Target, an archaeal lipoate-protein ligase (possibly a single domain of it): MVNTKVELHNGSIISVQFTGDFFLHPEELIETIESSLIGKRLGDDDLAQTIDHVLQGHNAQLIGASAQDFARVIMEASQ

Starting design, an 86-residue minibinder: GRVIRVRLDVPVKRPLGPVAYPGDNPNVRSKLETVLNEDGSVEAYAYVYIDDDEPEARISDDEVERIVDRAVEKFKEYIRLMNALQ

The two are predicted to dock like this:
Amino acid sequence: MVNTKVELHNGSIISVQFTGDFFLHPEELIETIESSLIGKRLGDDDLAQTIDHVLQGHNAQLIGASAQDFARVIMEASQ
Amino acid sequence: GRVIRVRLDVPVKRPLGPVAYPGDNPNVRSKLETVLNEDGSVEAYAYVYIDDDEPEARISDDEVERIVDRAVEKFKEYIRLMNALQ
């Protein structure tokens, strides 16, 4: 399960934090993912693709969640 | 903030890279690290970081114990999974 605390300004992400029951290697990528989303616009930007690019670019191992899960919980938290 | 370090009591077949486990509390993050000793043995440690500097972020001793126990059990599961894939 993935949860998020997201802060928005005019539809743009100004902060985001993910919590949940998942493993991520390398460990520091959680902060990299959170930082990569700052400035993205809901509805205009592909959040799942943004996250997936970070994961692929660092040859990451993610267990118990997917880039789609992270994007989904952001969209759900913004409603 | 506080850091709690726990040596994990599970065999580790080879060094593993650092792994994050966020858990359910946004003021807590956990990671697994392994150490390769000079004799070739591998030890594993869980580090639990608690951001409780603000009074409203305080976590009871009982809740800290539960959080640490859960992180330890989750990292043991991870190590067992990684060992099995070898």
């Amino acid at each position: 399960m993935v949860n998020t605390k997201v802060e928005l300004h005019n539809g743009s992400i100004i902060s985001v934090q993910f919590t949940g029951d998942f493993f991520l290697h390398p460990e520091e990528l959680i902060e990299t993912i959170e930082s990569s989303l700052i400035g993205k616009r809901l509805g205009d930007d592909d959040l799942a693709q943004t996250i997936d690019h970070v994961l692929q670019g660092h040859n990451a191992q993610l267990i118990g969640a997917s880039a789609q899960d992270f994007a989904r919980v952001i969209m759900e938290a913004s409603q | 903030g506080r850091v709690i370090r726990v040596r994990l009591d599970v065999p580790v077949k080879r060094p593993l890279g650092p792994v994050a486990y966020p858990g359910d509390n946004p003021n807590v993050r956990s990671k697994l690290e392994t150490v390769l000793n000079e004799d070739g043995s591998v030890e594993a440690y869980a580090y639990v970081y608690i951001d409780d500097d603000e009074p409203e972020a305080r976590i009871s001793d009982d809740e800290v114990e539960r959080i640490v126990d859960r992180a330890v059990e989750k990292f043991k599961e991870y190590i067992r999974l990684m060992n099995a894939l070898q």

The site on the target centres on the stretch from Q17 to E27, which is mostly strand, with loop residues at D21 and P26 and a helix under way by E27. It also takes in helical I30 and E34, strand residues K5 and I63, and nearby Q61. The binder faces it with its second strand and the flanking loops, its third strand and its first helix.

All the structures and binding effects described here, however plausible, are computed predictions and not measurements. Each trial mutates the current lead, which at first is the starting design.

Trial 1. How does predicted binding shift, if at all, with the binder mutation Y78D?

Result: It shifts sharply downward. In the current lead, Y78 extends from the first helix to lie against the target's F23 and I63 and hydrogen bond to its Q61. With aspartate there, no reliable binding pose emerges. A short, charged side chain probably cannot cover the hydrophobic surface that the ring covered.

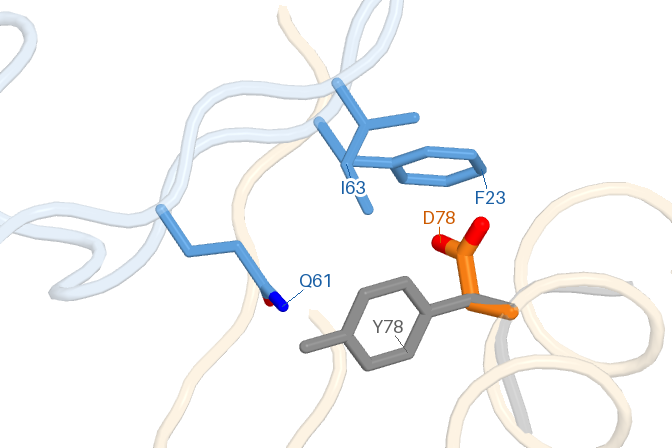
Y78D laid onto the earlier design's pose near the target's F23, Q61 and I63, with the old side chain gray, the new one orange and target residues blue. These views use one predicted model apiece and draw its polar contacts as dashes; the text goes by what most predictions agree on, which may be fewer bonds.

Trial 2. Do F75K and L81F together reduce the binder's affinity for the target?

Result: Yes, predicted affinity falls steeply. Both positions are in the first helix, where F75 rests on the target's F23 and L81 only grazes its I63. The double mutant cannot be placed on the target with confidence. Swapping an aromatic partner of F23 for a charged lysine is a plausible cause, but the bulkier F81 could also contribute.

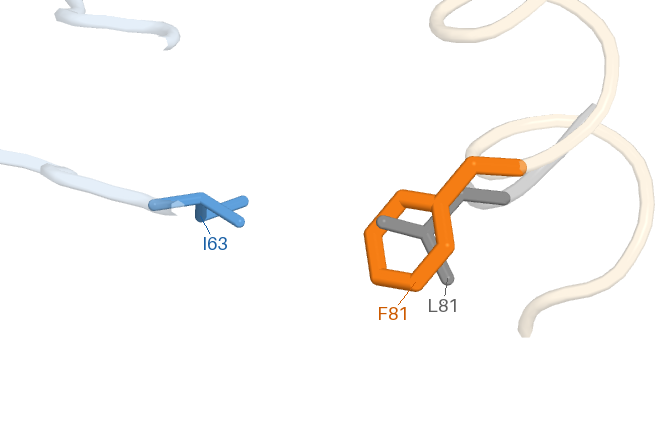
The binder's L81F mutation beside the target's I63.

Trial 3. Compare the R29H variant with the current lead: which is predicted to bind more tightly?

Result: Neither; they look about equivalent. R29, on the third strand, leans on the target's I30 and forms a salt bridge with its E34. The shorter, mostly neutral histidine makes no lasting contact with the target. Since losing both interactions changes so little, they appear to be peripheral. The lead keeps R29.

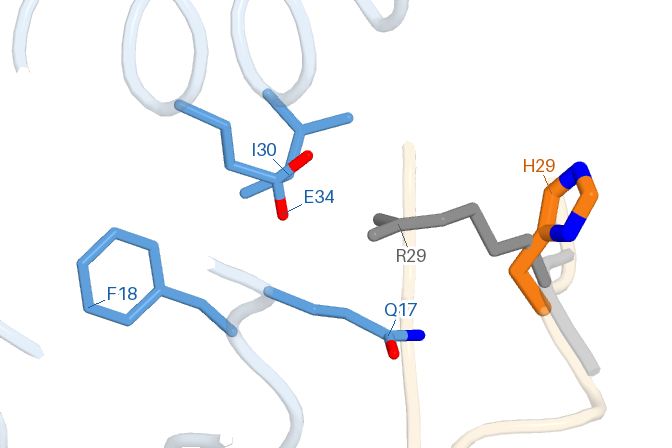
The binder's R29H mutation with the target's Q17, F18, I30 and E34.

Trial 4. Which way, if either, does Y21R move predicted binding?

Result: It moves far downward. The binder's Y21, on the second strand, sits against the target's D21 and F23 and hydrogen bonds to that aspartate. Arginine could in principle pair with the acid, yet the variant has no dependable pose. The position seems to need a flat aromatic ring, for which a flexible, charged chain is a poor substitute.

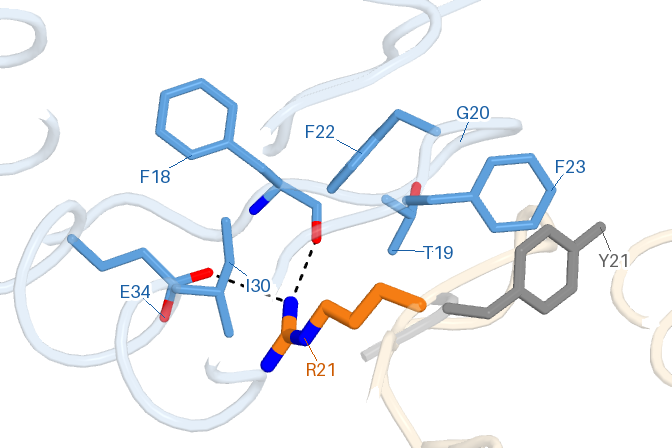
The binder's Y21R mutation with the target's F18, T19, G20, F22, F23, I30 and E34.

Trial 5. Does Y21F lower the binder's affinity?

Result: Yes, predicted affinity decreases, though less than with arginine. Phenylalanine keeps the ring's contacts with the target's D21 and F23 but lacks the hydroxyl, so the hydrogen bond to D21 disappears. Together, the two substitutions suggest that the ring helps seat the binder and the hydroxyl adds a useful polar interaction.

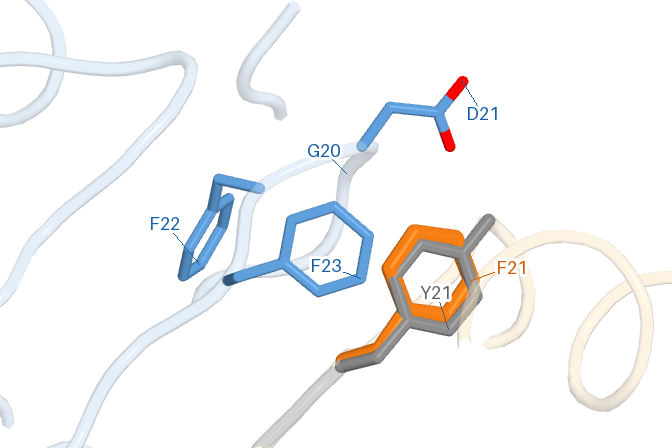
The binder's Y21F mutation with the target's G20, D21, F22 and F23.

Trial 6. Which is expected to bind more tightly, the V19I variant or the current lead?

Result: The current lead, by a wide margin. The binder's V19 lies on the second strand and touches the target's F23. Isoleucine adds just one carbon, yet the modelled complex becomes unreliable. Space may be tight here, because the neighbouring A20 pairs its backbone with the target's L24 and holds the chains close.

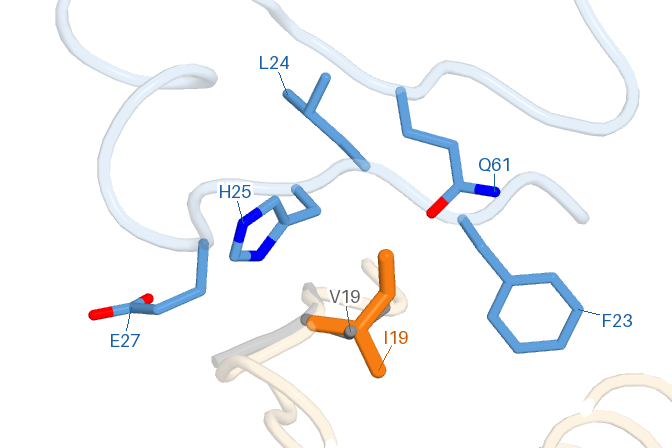
The binder's V19I mutation with the target's F23, L24, H25, E27 and Q61.

Trial 7. What happens to predicted binding with K74I?

Result: It drops a long way. K74, in the first helix, lies against the target's F23, and the isoleucine variant finds no convincing pose. Lysine offers a long, flexible hydrocarbon stem to the ring and a positive tip near the target's acidic D21. Isoleucine is more hydrophobic, but it probably lacks the reach, and it has no charge.

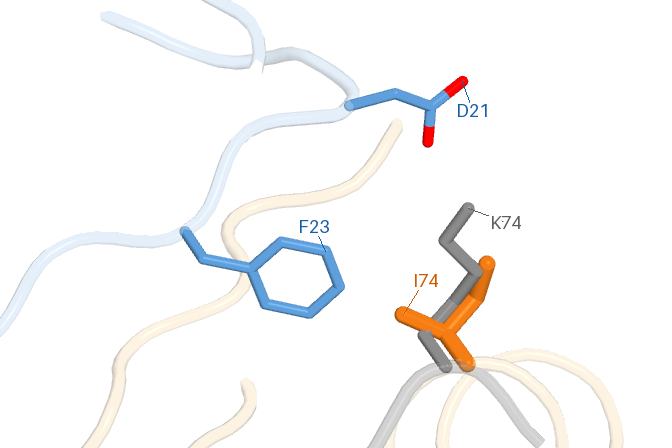
The binder's K74I mutation with the target's D21 and F23.

Trial 8. Does V19R weaken the binder's hold on the target?

Result: Yes, the predicted loss is large. A long, charged side chain replaces the compact valine that touched the target's F23, and no trustworthy pose remains. This agrees with the idea that the binder's position 19 has little spare room.

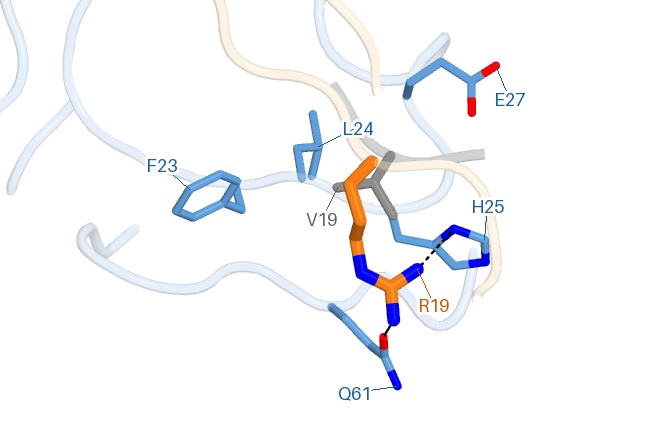
The binder's V19R mutation with the target's F23, L24, H25, E27 and Q61.

Trial 9. Set the variant carrying V19N and K31F against the current lead: which is predicted to bind better?

Result: The current lead, by far. Its V19 contacts the target's F23, while K31, on the third strand, lies along the target's E27. With both mutated, the binder's placement is uncertain. Asparagine lacks valine's strand-friendly branching, and phenylalanine removes a positive charge beside an acid. Either mutation could be responsible, or both.

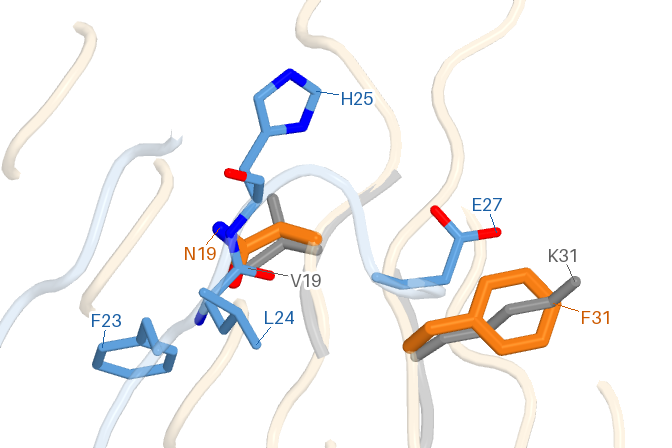
The binder's V19N and K31F mutations with the target's F23, L24, H25 and E27.

Trial 10. How does predicted binding change, if at all, with V19T?

Result: It shifts strongly upward. Threonine keeps valine's contact with the target's F23 and adds one with its H25, while the binder's R29 comes away from the target's I30. Threonine has nearly the same size and branching as valine, with a hydroxyl in place of one methyl. It probably fits where isoleucine and arginine do not, while offering a more polar face to the histidine. V19T is carried forward in the current lead.

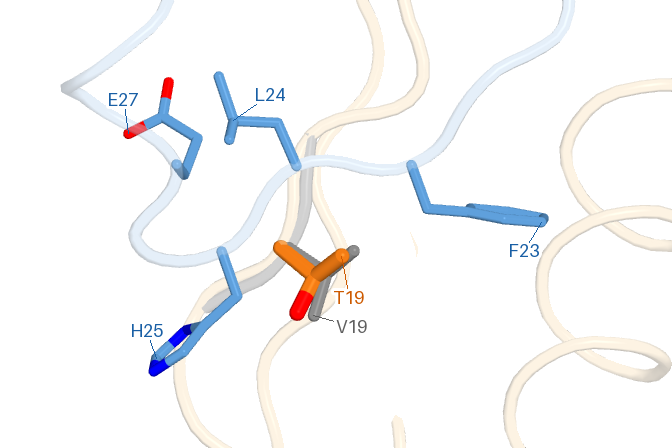
The binder's V19T mutation with the target's F23, L24, H25 and E27.

Trial 11. Does G17H reduce affinity for the target?

Result: Yes, predicted affinity is much lower. G17, in the loop before the second strand, only brushes the target's H25, whereas the new histidine presses against it. The binder's R29 also regains the target's I30, but Y78 loses its hydrogen bond to the target's Q61 and M82 loses contact with that same residue. Adding a side chain here may nudge the binder out of its preferred seating.

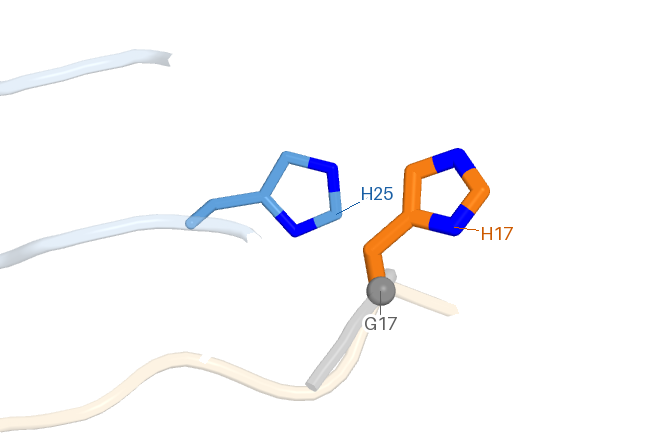
The binder's G17H mutation beside the target's H25.

Trial 12. Which is modelled as the tighter binder, the current lead or a variant with P22D and K74I?

Result: The current lead, by a large margin. Its P22, in the loop after the second strand, rests on the target's T19 and F22, and its K74 on the target's F23. The double mutant yields no credible pose. K74I was already very damaging alone in trial 7, so this says little about aspartate at position 22.

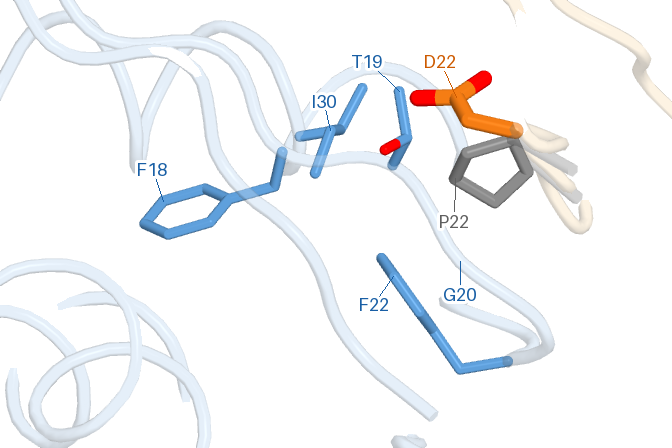
The binder's P22D mutation laid onto the earlier design's pose, with the target's F18, T19, G20, F22 and I30.

Trial 13. In which direction, if any, does G17P shift predicted binding?

Result: Steeply downward. Like histidine, proline makes fuller contact with the target's H25 than glycine does. However, the binder's P18 loses its backbone hydrogen bond with the target's E27, and M82 leaves the target's Q61. Two very different replacements now suggest that this loop depends on glycine's small size or backbone freedom.

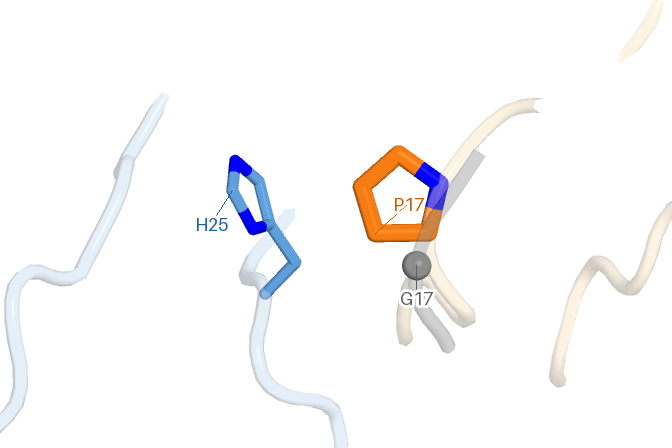
The binder's G17P mutation beside the target's H25.

Trial 14. Does Y78R cost the binder affinity?

Result: Yes, a great deal, according to the prediction. Arginine still reaches the target's F23 and I63, but tyrosine's hydrogen bond to the target's Q61 is gone, as is M82's contact there. The binder's R29 returns to the target's I30 without making up the loss. Taken with Y78D, this suggests that a neutral aromatic ring suits the hydrophobic patch much better than a side chain of either charge.

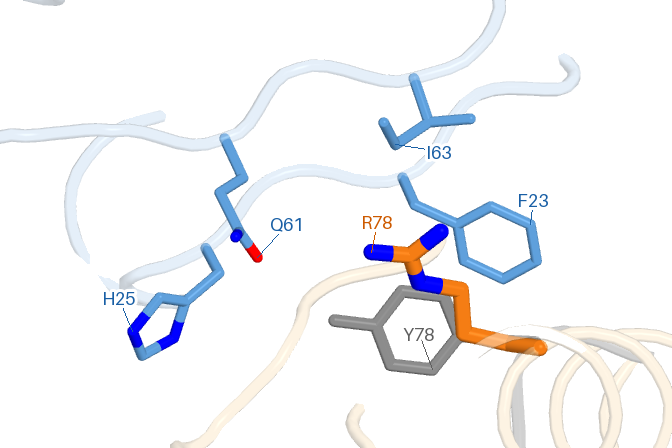
The binder's Y78R mutation with the target's F23, H25, Q61 and I63.

Trial 15. Compare the variant bearing Y21Q and R70A with the current lead: which is expected to bind more tightly?

Result: The current lead, by a long way. Its Y21 hydrogen bonds to the target's D21 and lies against both D21 and F23, while R70, in the first helix, forms a salt bridge with D21. The variant cannot be positioned reliably. Removing the ring and two partners of the aspartate at once probably explains this, though each mutation's share is unknown.

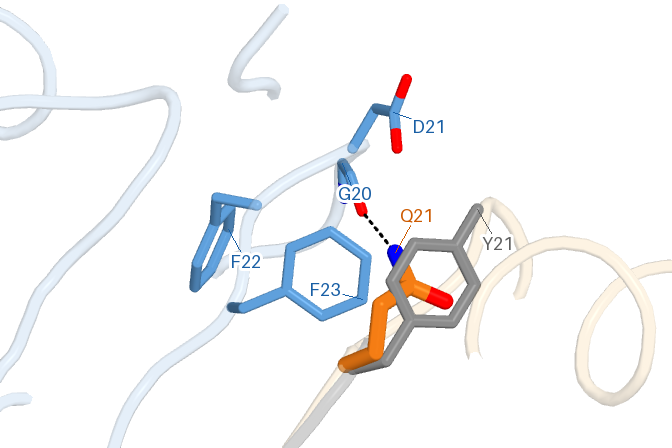
The binder's Y21Q mutation with the target's G20, D21, F22 and F23.

Trial 16. How does predicted binding respond to P18F and K31R together?

Result: It falls sharply. F18 keeps the backbone hydrogen bonds that the loop residue P18 made to the target's H25 and E27, and R31 lies along E27 as lysine did. The binder's T19 even gains a hydrogen bond to H25, and its A20 gains contact with the target's I30. These contacts do not account for the decline. Losing proline's rigidity is one possibility, but neither mutation is tested alone.

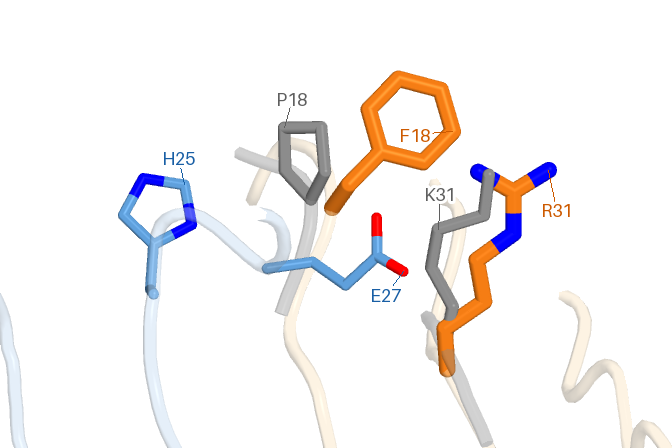
The binder's P18F and K31R mutations with the target's H25 and E27.

Trial 17. Do P22G and A71V together reduce the binder's affinity?

Result: No, predicted affinity increases. The binder's P22 rested on the target's T19 and F22, whereas G22 forms a backbone-to-backbone hydrogen bond with F22. Glycine has the backbone NH that proline lacks, so it can plausibly extend the pairing between the chains. Position 71, in the first helix, makes no persistent target contact as either alanine or valine.

Elsewhere, the binder's P26 gains contact with the target's T19 and gives up its backbone hydrogen bond to Q17. The binder's own T19 loses contact with the target's H25, and Y78 loses its hydrogen bond to Q61. The new backbone bond is an appealing explanation for the gain, but an indirect effect of V71 cannot be excluded. Both mutations are carried forward.

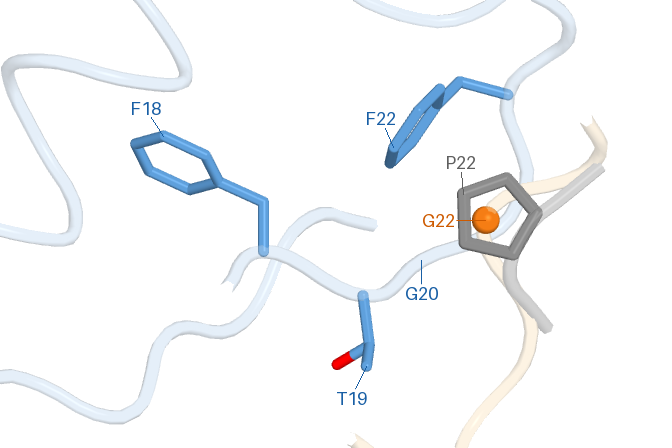
The binder's P22G mutation with the target's F18, T19, G20 and F22.

The best design overall combines V19T, P22G and A71V. Its interface is modelled with confidence, and it is predicted to bind far better than the starting design.

Final design: GRVIRVRLDVPVKRPLGPTAYGGDNPNVRSKLETVLNEDGSVEAYAYVYIDDDEPEARISDDEVERIVDRVVEKFKEYIRLMNALQ

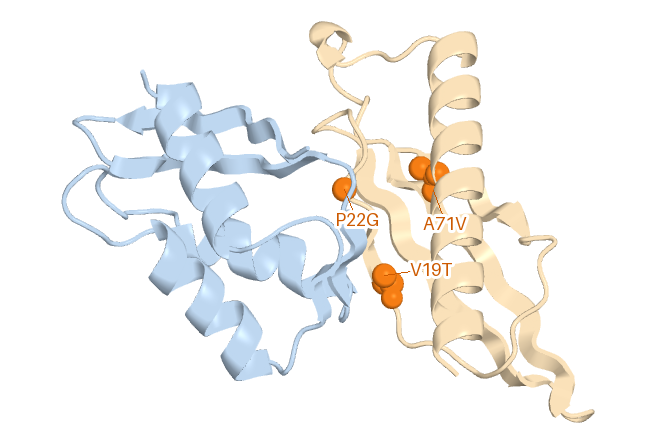
The whole final complex, with the target pale blue, the binder pale orange and side chains that differ from the start shown as orange spheres.

The predictions favor a binder that pairs its backbone with the target's exposed strand region. In the final design, the binder's P18 hydrogen bonds to the target's H25 and E27, A20 to L24, G22 to F22 and G23 to G20. They also favor glycine at binder position 17, where extra contact with H25 comes at the expense of contacts elsewhere.

Among side chains, the target's F23 is the hub, surrounded by the binder's T19, Y21, K74, F75 and Y78. The predictions favor a small, branched residue at 19, with threonine the best tried, and tyrosine at 21 for both its ring and its hydroxyl. They favor lysine over isoleucine at 74, tyrosine over charged residues at 78 and, less certainly, keeping phenylalanine at 75. The target's D21 is the polar anchor, accepting a hydrogen bond from the binder's Y21 and forming salt bridges with R70 and K74.

The salt bridge from the binder's R29 to the target's E34 appears dispensable, and the best design does without Y78's hydrogen bond to Q61. What the predictions disfavor is extra bulk at binder positions 17 and 19, charged replacements for the aromatic rings around the target's F23, and removal of the partners of its D21.